# Fitting a nanobody to a bacterial response regulator

How does a binder grip a surface where oily side chains lie among acids? It must cover the nonpolar groups while leaving each carboxylate either water or a polar partner. Our target, a bacterial response regulator transcription factor, poses this problem across helices and their adjoining loops.

Target sequence: MKKYKVMIIDDDPVIRELLVINLQAKGYETLAMASGHEALEMFSQTVPDLILLDVMMPDIDGWEVLKIVRDHFEPDEVKILMLTAKNTERDKLIGKSILKADEYVTKPFDLPELFRLIEDLLGEQ

Starting nanobody: QVQLVESGGALVQPGGSLRLSCAASGFTLSRNVVRWYRQAPGKEREWVAGMLIKVGHPSYEDSVKGRFTISRDDARNTVYLQMNSLKPEDTAVYYCNVYPRREYWGQGTQVTVSS

All structures and outcomes here come from computation, not experiment. Numbering runs sequentially along each chain, without an antibody scheme, and residues are the nanobody's unless marked as the target's. Each candidate is built on and compared with the working design, the best so far.

## The aromatic contacts and CDR1

If we introduce p.His57Phe and p.Tyr99Phe, should we expect the binder to improve?

Prediction: Yes, and both enter the working design. In CDR2, His57 rests against target Leu40, whereas Phe57 also reaches target His37 and Glu41. In CDR3, Phe99 keeps target Val47 but gives up target Thr46. Less polar rings may suit these patches, though neither substitution can claim the credit alone.

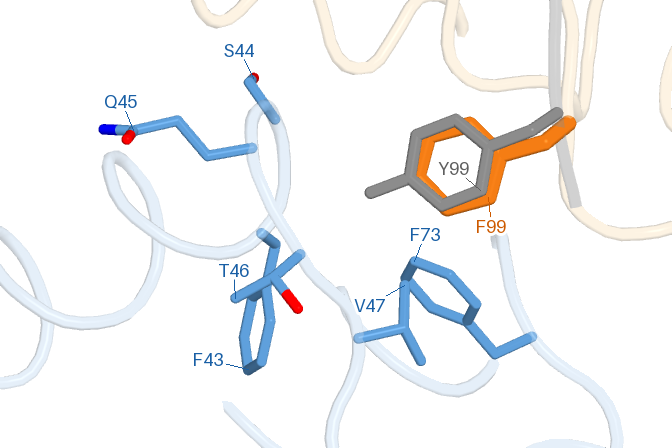
Here is p.Tyr99Phe, old side chain gray and new orange, with target Phe43, Ser44, Gln45, Thr46, Val47 and Phe73 in blue. Dashes in these pictures mark polar contacts in a single prediction; a bond that most other predictions lack is treated as absent in the text.

Would p.Asn32Arg hurt how this binder sticks?

Prediction: No, it should help, and Arg32 is carried forward. Both side chains merely graze target His72, so the contacts do not explain the gain. Longer-range attraction to the acidic surface is one possibility.

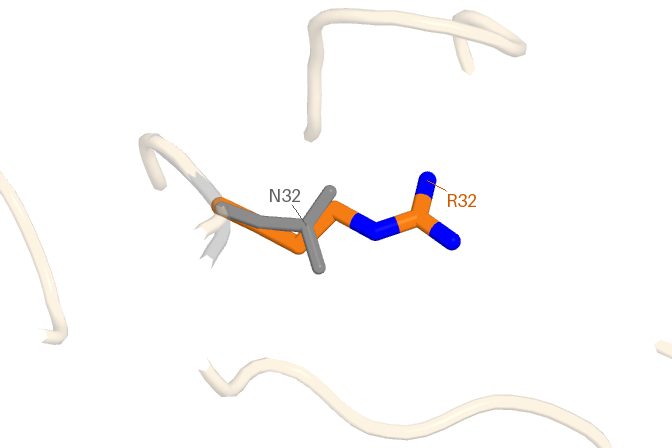
This is p.Asn32Arg, with no target residue close enough to draw.

Should p.Thr28Pro, p.Pro58Ala and p.Glu103Phe together be avoided?

Prediction: Yes, expected binding drops. None of these positions holds a steady target contact before or after. The effect may be indirect, since Leu52 leaves target Leu40 and the Arg101 backbone loses its hydrogen bond to target Glu77.

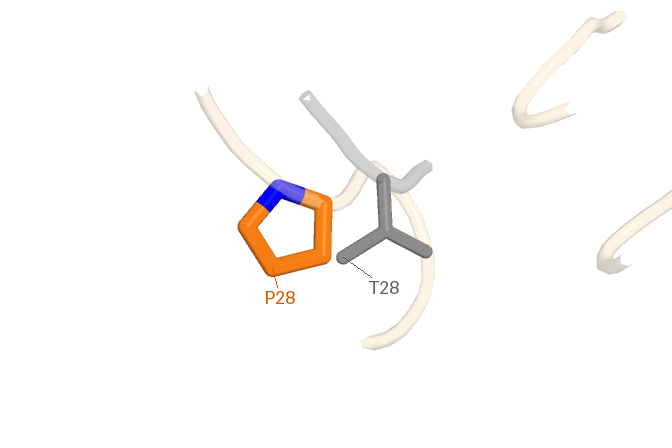
The view shows p.Thr28Pro, with no target residue nearby.

## Around target Ser44, His72 and Phe73

Is combining p.Val33Arg, p.Gly50Gln and p.Ser59Asn harmful or helpful to the complex?

Prediction: Very harmful. In the working design, Val33 lies against target Phe73, Gly50 skims target Ser44, and Ser59 hydrogen-bonds to that serine. Larger side chains may crowd this region, but the candidate cannot be placed reliably, so its contacts are unknown.

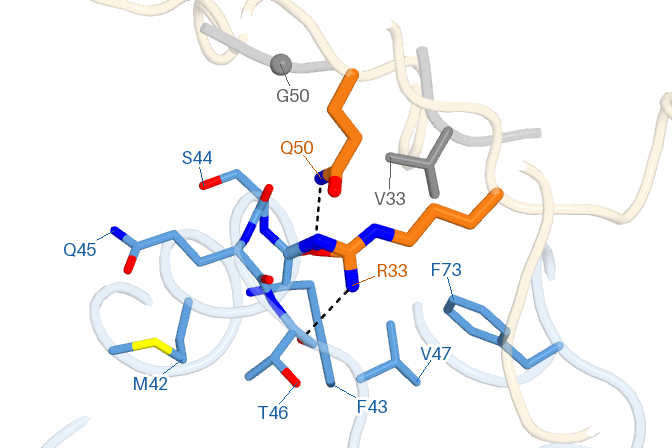
Here p.Val33Arg and p.Gly50Gln appear with target Met42 through Val47 and Phe73.

With p.Val55Ile and p.Arg101Gly, should we expect an improvement?

Prediction: No, expect a decline. Like valine, Ile55 meets target Ile68 and His72. Gly101 keeps the backbone hydrogen bond to target Glu77, but loses arginine's salt bridge to that acid and its hydrogen bond to the target His72 backbone. Suspicion therefore falls on the glycine.

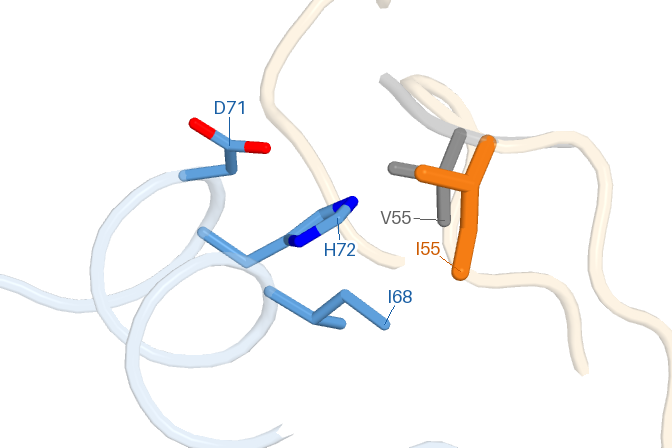
The view shows p.Val55Ile beside target Ile68, Asp71 and His72.

Would p.Val33Ile, p.Ser59Gln and p.Pro100Tyr weaken the grip?

Prediction: Yes, the modelled loss is large. Val33 and Pro100 both lean on target Phe73 beforehand, and Ser59 meets target Glu41 and Ser44. No trustworthy arrangement emerges afterward. All three side chains grow, again suggesting limited room.

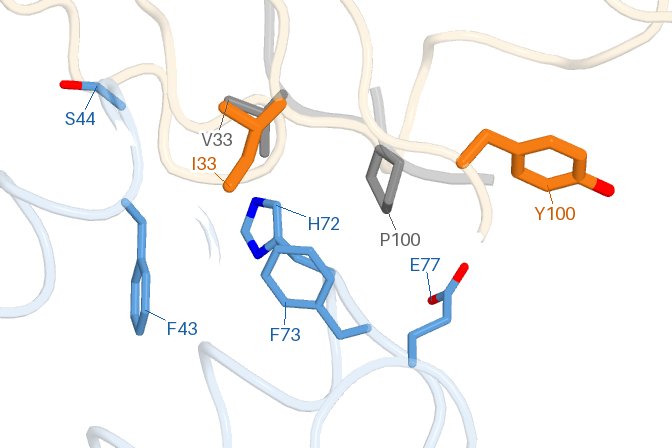
Target Phe43, Ser44, His72, Phe73 and Glu77 accompany p.Val33Ile and p.Pro100Tyr.

Should p.Arg101Gly by itself be avoided?

Prediction: Yes, computed binding falls. The side-chain links to target His72 and Glu77 vanish again, as does the hydrogen bond from the Ile53 backbone to that histidine. Arg101 may thus steady CDR2 as well as supply charge.

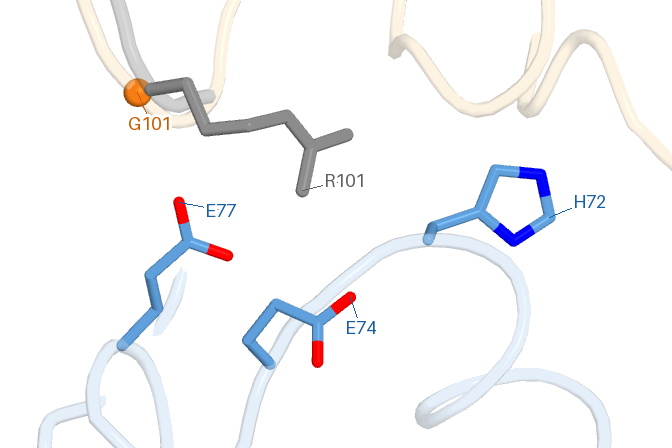
Here p.Arg101Gly appears with target His72, Glu74 and Glu77.

## The nonpolar contacts and their surroundings

Are p.Ile53Phe, p.Phe57Leu and p.Pro100Leu together harmful or helpful?

Prediction: Strongly harmful. Position 53 loses its backbone hydrogen bond to target His72. Leu57 keeps only target Leu40, perhaps because it lacks the ring's breadth, and Leu100 lets go of target Phe73. A new salt bridge from Arg32 to target Glu77 evidently cannot compensate.

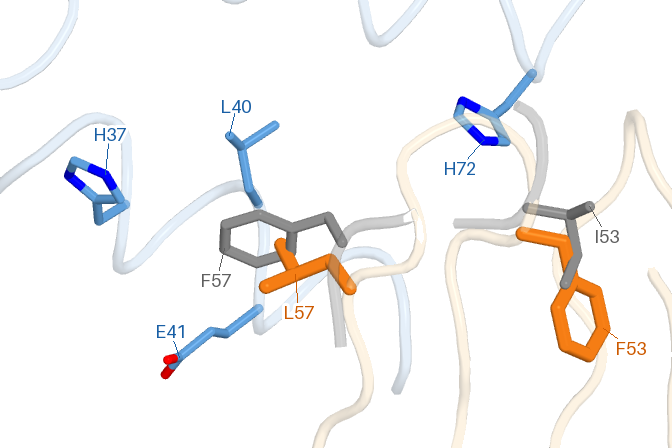
Target His37, Leu40, Glu41 and His72 are drawn with p.Phe57Leu and p.Ile53Phe.

If we make p.Arg31Met, p.Leu52Phe and p.Phe99Ile, should the binder improve?

Prediction: No, expect a steep decline. Methionine cannot reproduce Arg31's salt bridge to target Glu74 or its hydrogen bonds to the backbone of target Arg70 and Asp71. Ile99 retains target Phe73 but loses target Val47. Phe52 adds target Ser44 and Ile68, yet broader contact need not mean a better fit.

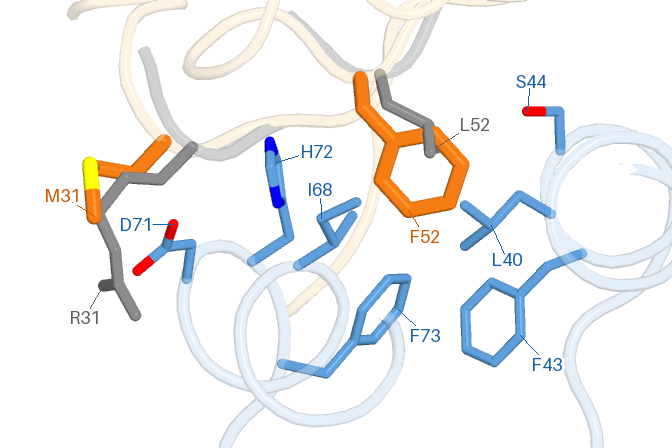
Here are p.Leu52Phe and p.Arg31Met with target Leu40, Phe43, Ser44, Ile68, Asp71, His72 and Phe73.

Should we avoid p.Thr28Pro and p.Glu103Phe when Pro58 stays in place?

Prediction: Yes, modelled binding weakens, so this pair is costly even without p.Pro58Ala. Neither position engages the target steadily, but Arg31 loses its salt bridge to target Glu74, and Arg101 its backbone bond to target Glu77. Altered loop shapes could be responsible.

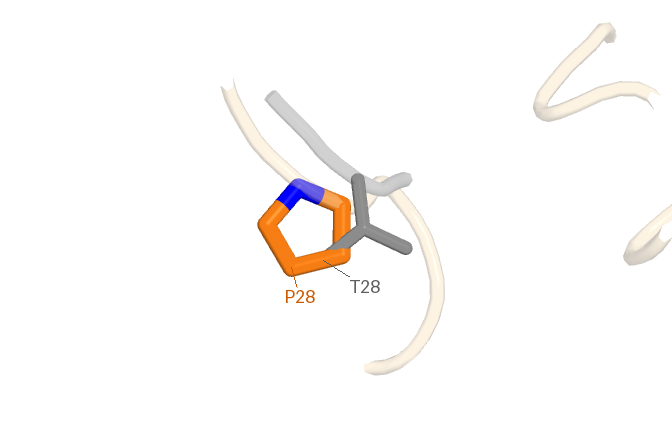
The substitution p.Thr28Pro is shown without any target residue in range.

## The loops facing the acidic patch

Is pairing p.Pro100Lys with p.Arg101Gly harmful or helpful?

Prediction: Neither; it is roughly neutral, and the working design stands. Gly101 loses its side-chain links as before, and Lys100 leaves target Phe73 and only brushes target Glu77. Because glycine alone is costly, lysine appears to compensate, perhaps by letting Arg32 and Phe99 reach target Glu77.

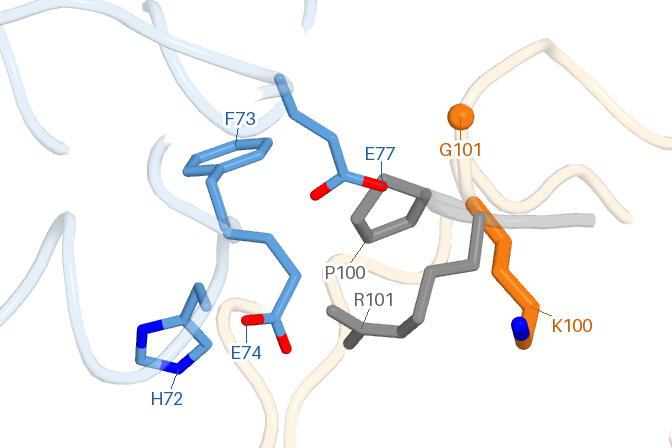
Target His72, Phe73, Glu74 and Glu77 accompany p.Arg101Gly and p.Pro100Lys.

Would p.Lys54Arg with p.Pro100Arg hurt binding?

Prediction: No, likely no real effect, and neither is kept. Arg54 preserves lysine's contacts with target Asp71 and His72, while Arg100 gives up target Phe73. The salt bridge to target Glu77 passes from Arg101 to Arg32, possibly an even trade.

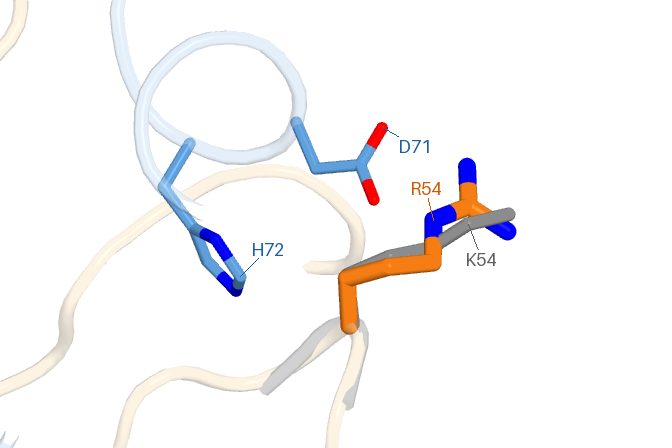
The view shows p.Lys54Arg beside target Asp71 and His72.

Should p.Lys54Arg alone be avoided?

Prediction: Yes, binding is expected to drop. Arg54 gains a salt bridge to target Asp71 but loses its hold on target His72, while Arg31 and Arg35 shed polar contacts. Conserving charge does not guarantee conserving geometry.

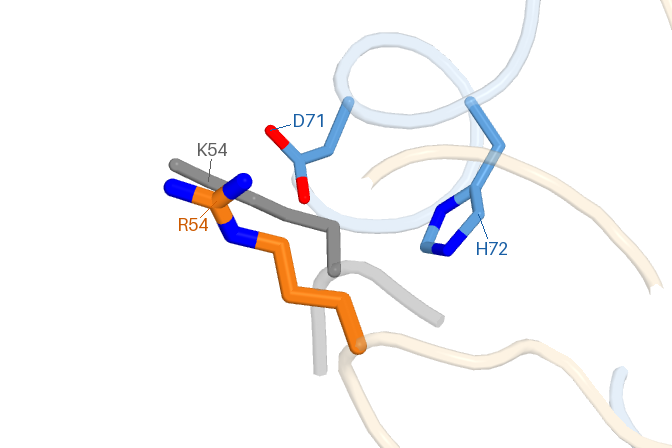
Target Asp71 and His72 are drawn with p.Lys54Arg.

If we introduce p.Ile53Val, p.Val55Ile and p.Pro100Lys, should we expect a better binder?

Prediction: Yes, and all three join the working design. Locally, little seems gained: Val53 loses the backbone bond to target His72, Ile55 keeps target Ile68 and His72, and Lys100 scarcely reaches target Glu77. However, Arg32 now bridges target Glu74 and Glu77 as Arg31 releases the former, and Val33 meets target His72. This rearrangement may explain the gain, though no substitution is isolated.

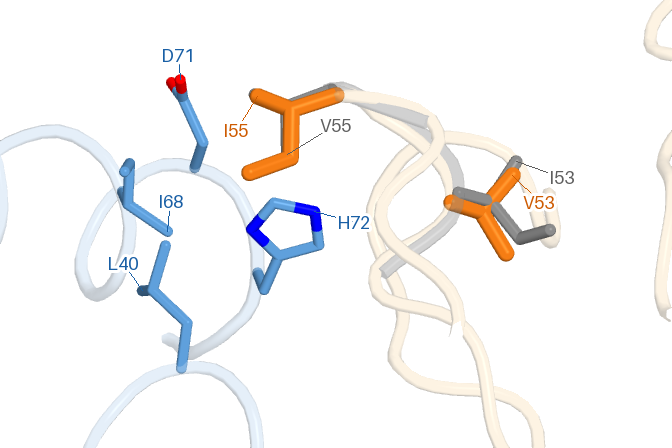
Here p.Val55Ile and p.Ile53Val appear with target Leu40, Ile68, Asp71 and His72.

Would p.Arg32Leu and p.Arg35His loosen the complex?

Prediction: Yes, severely. Leucine cannot form Arg32's salt bridges and only grazes target His72. His35 stays against target Ser44 and Gln45, moving its hydrogen bond from the glutamine's backbone to the serine's. Lost charge pairing is a plausible cause, but either substitution may contribute.

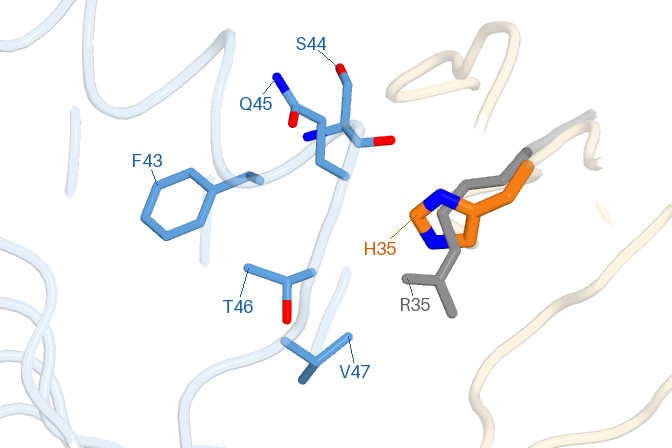
The view shows p.Arg35His with target Phe43 through Val47.

Should p.Arg32Asn, p.Ile55Thr and p.Phe99Val together be avoided?

Prediction: Yes, computed binding falls sharply. Asn32 forfeits the salt bridges, the more polar Thr55 keeps target Ile68 but loses target His72, and Val99 has only a glancing contact with target Phe73. Charge pairing and nonpolar coverage seem to suffer together.

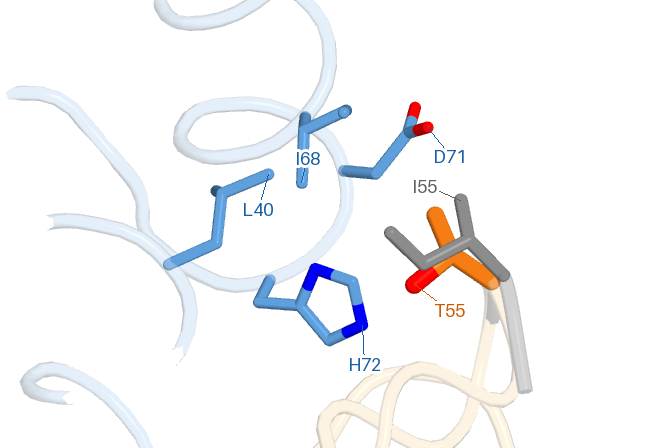
Target Leu40, Ile68, Asp71 and His72 accompany p.Ile55Thr.

## The whole interface

The best design carries p.Asn32Arg, p.Ile53Val, p.Val55Ile, p.His57Phe, p.Tyr99Phe and p.Pro100Lys. It is predicted to be far better than the start, with a confidently modelled interface.

Final nanobody: QVQLVESGGALVQPGGSLRLSCAASGFTLSRRVVRWYRQAPGKEREWVAGMLVKIGFPSYEDSVKGRFTISRDDARNTVYLQMNSLKPEDTAVYYCNVFKRREYWGQGTQVTVSS

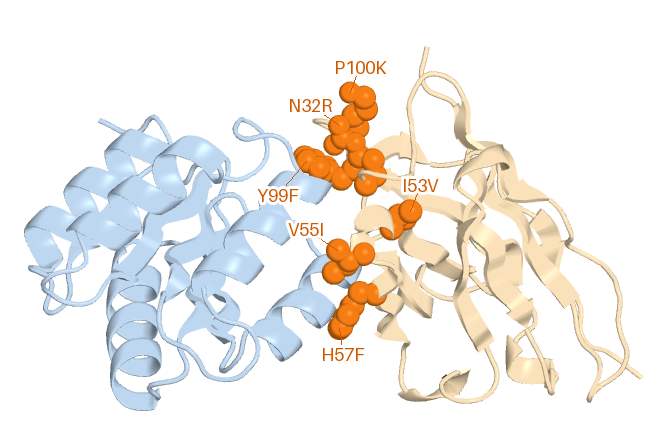
The final complex shows the target in pale blue and the binder in pale orange, with side chains that differ from the start as orange spheres.

What does this target want? The predictions favor positive side chains facing its acids: Arg32 at target Glu74 and Glu77, Arg101 now at target Asp76, and Lys54 along target Asp71 and His72. Lys100 seems to help indirectly.

They also favor nonpolar coverage, with Phe57 and Leu52 at target Leu40, Phe99 and Val33 at target Phe73, and a branched aliphatic residue at position 55 against target Ile68. Arg35 and framework Trp47 supply hydrogen bonds to the backbone of target Gln45 and Ser44, respectively.

They disfavor Gly101 or Arg54 as lone substitutions, and Pro28 paired with Phe103. On evidence from combinations only, they also discourage enlarging positions 33 and 59, removing the charge at 32, or replacing the rings at 57 and 99 with aliphatic side chains.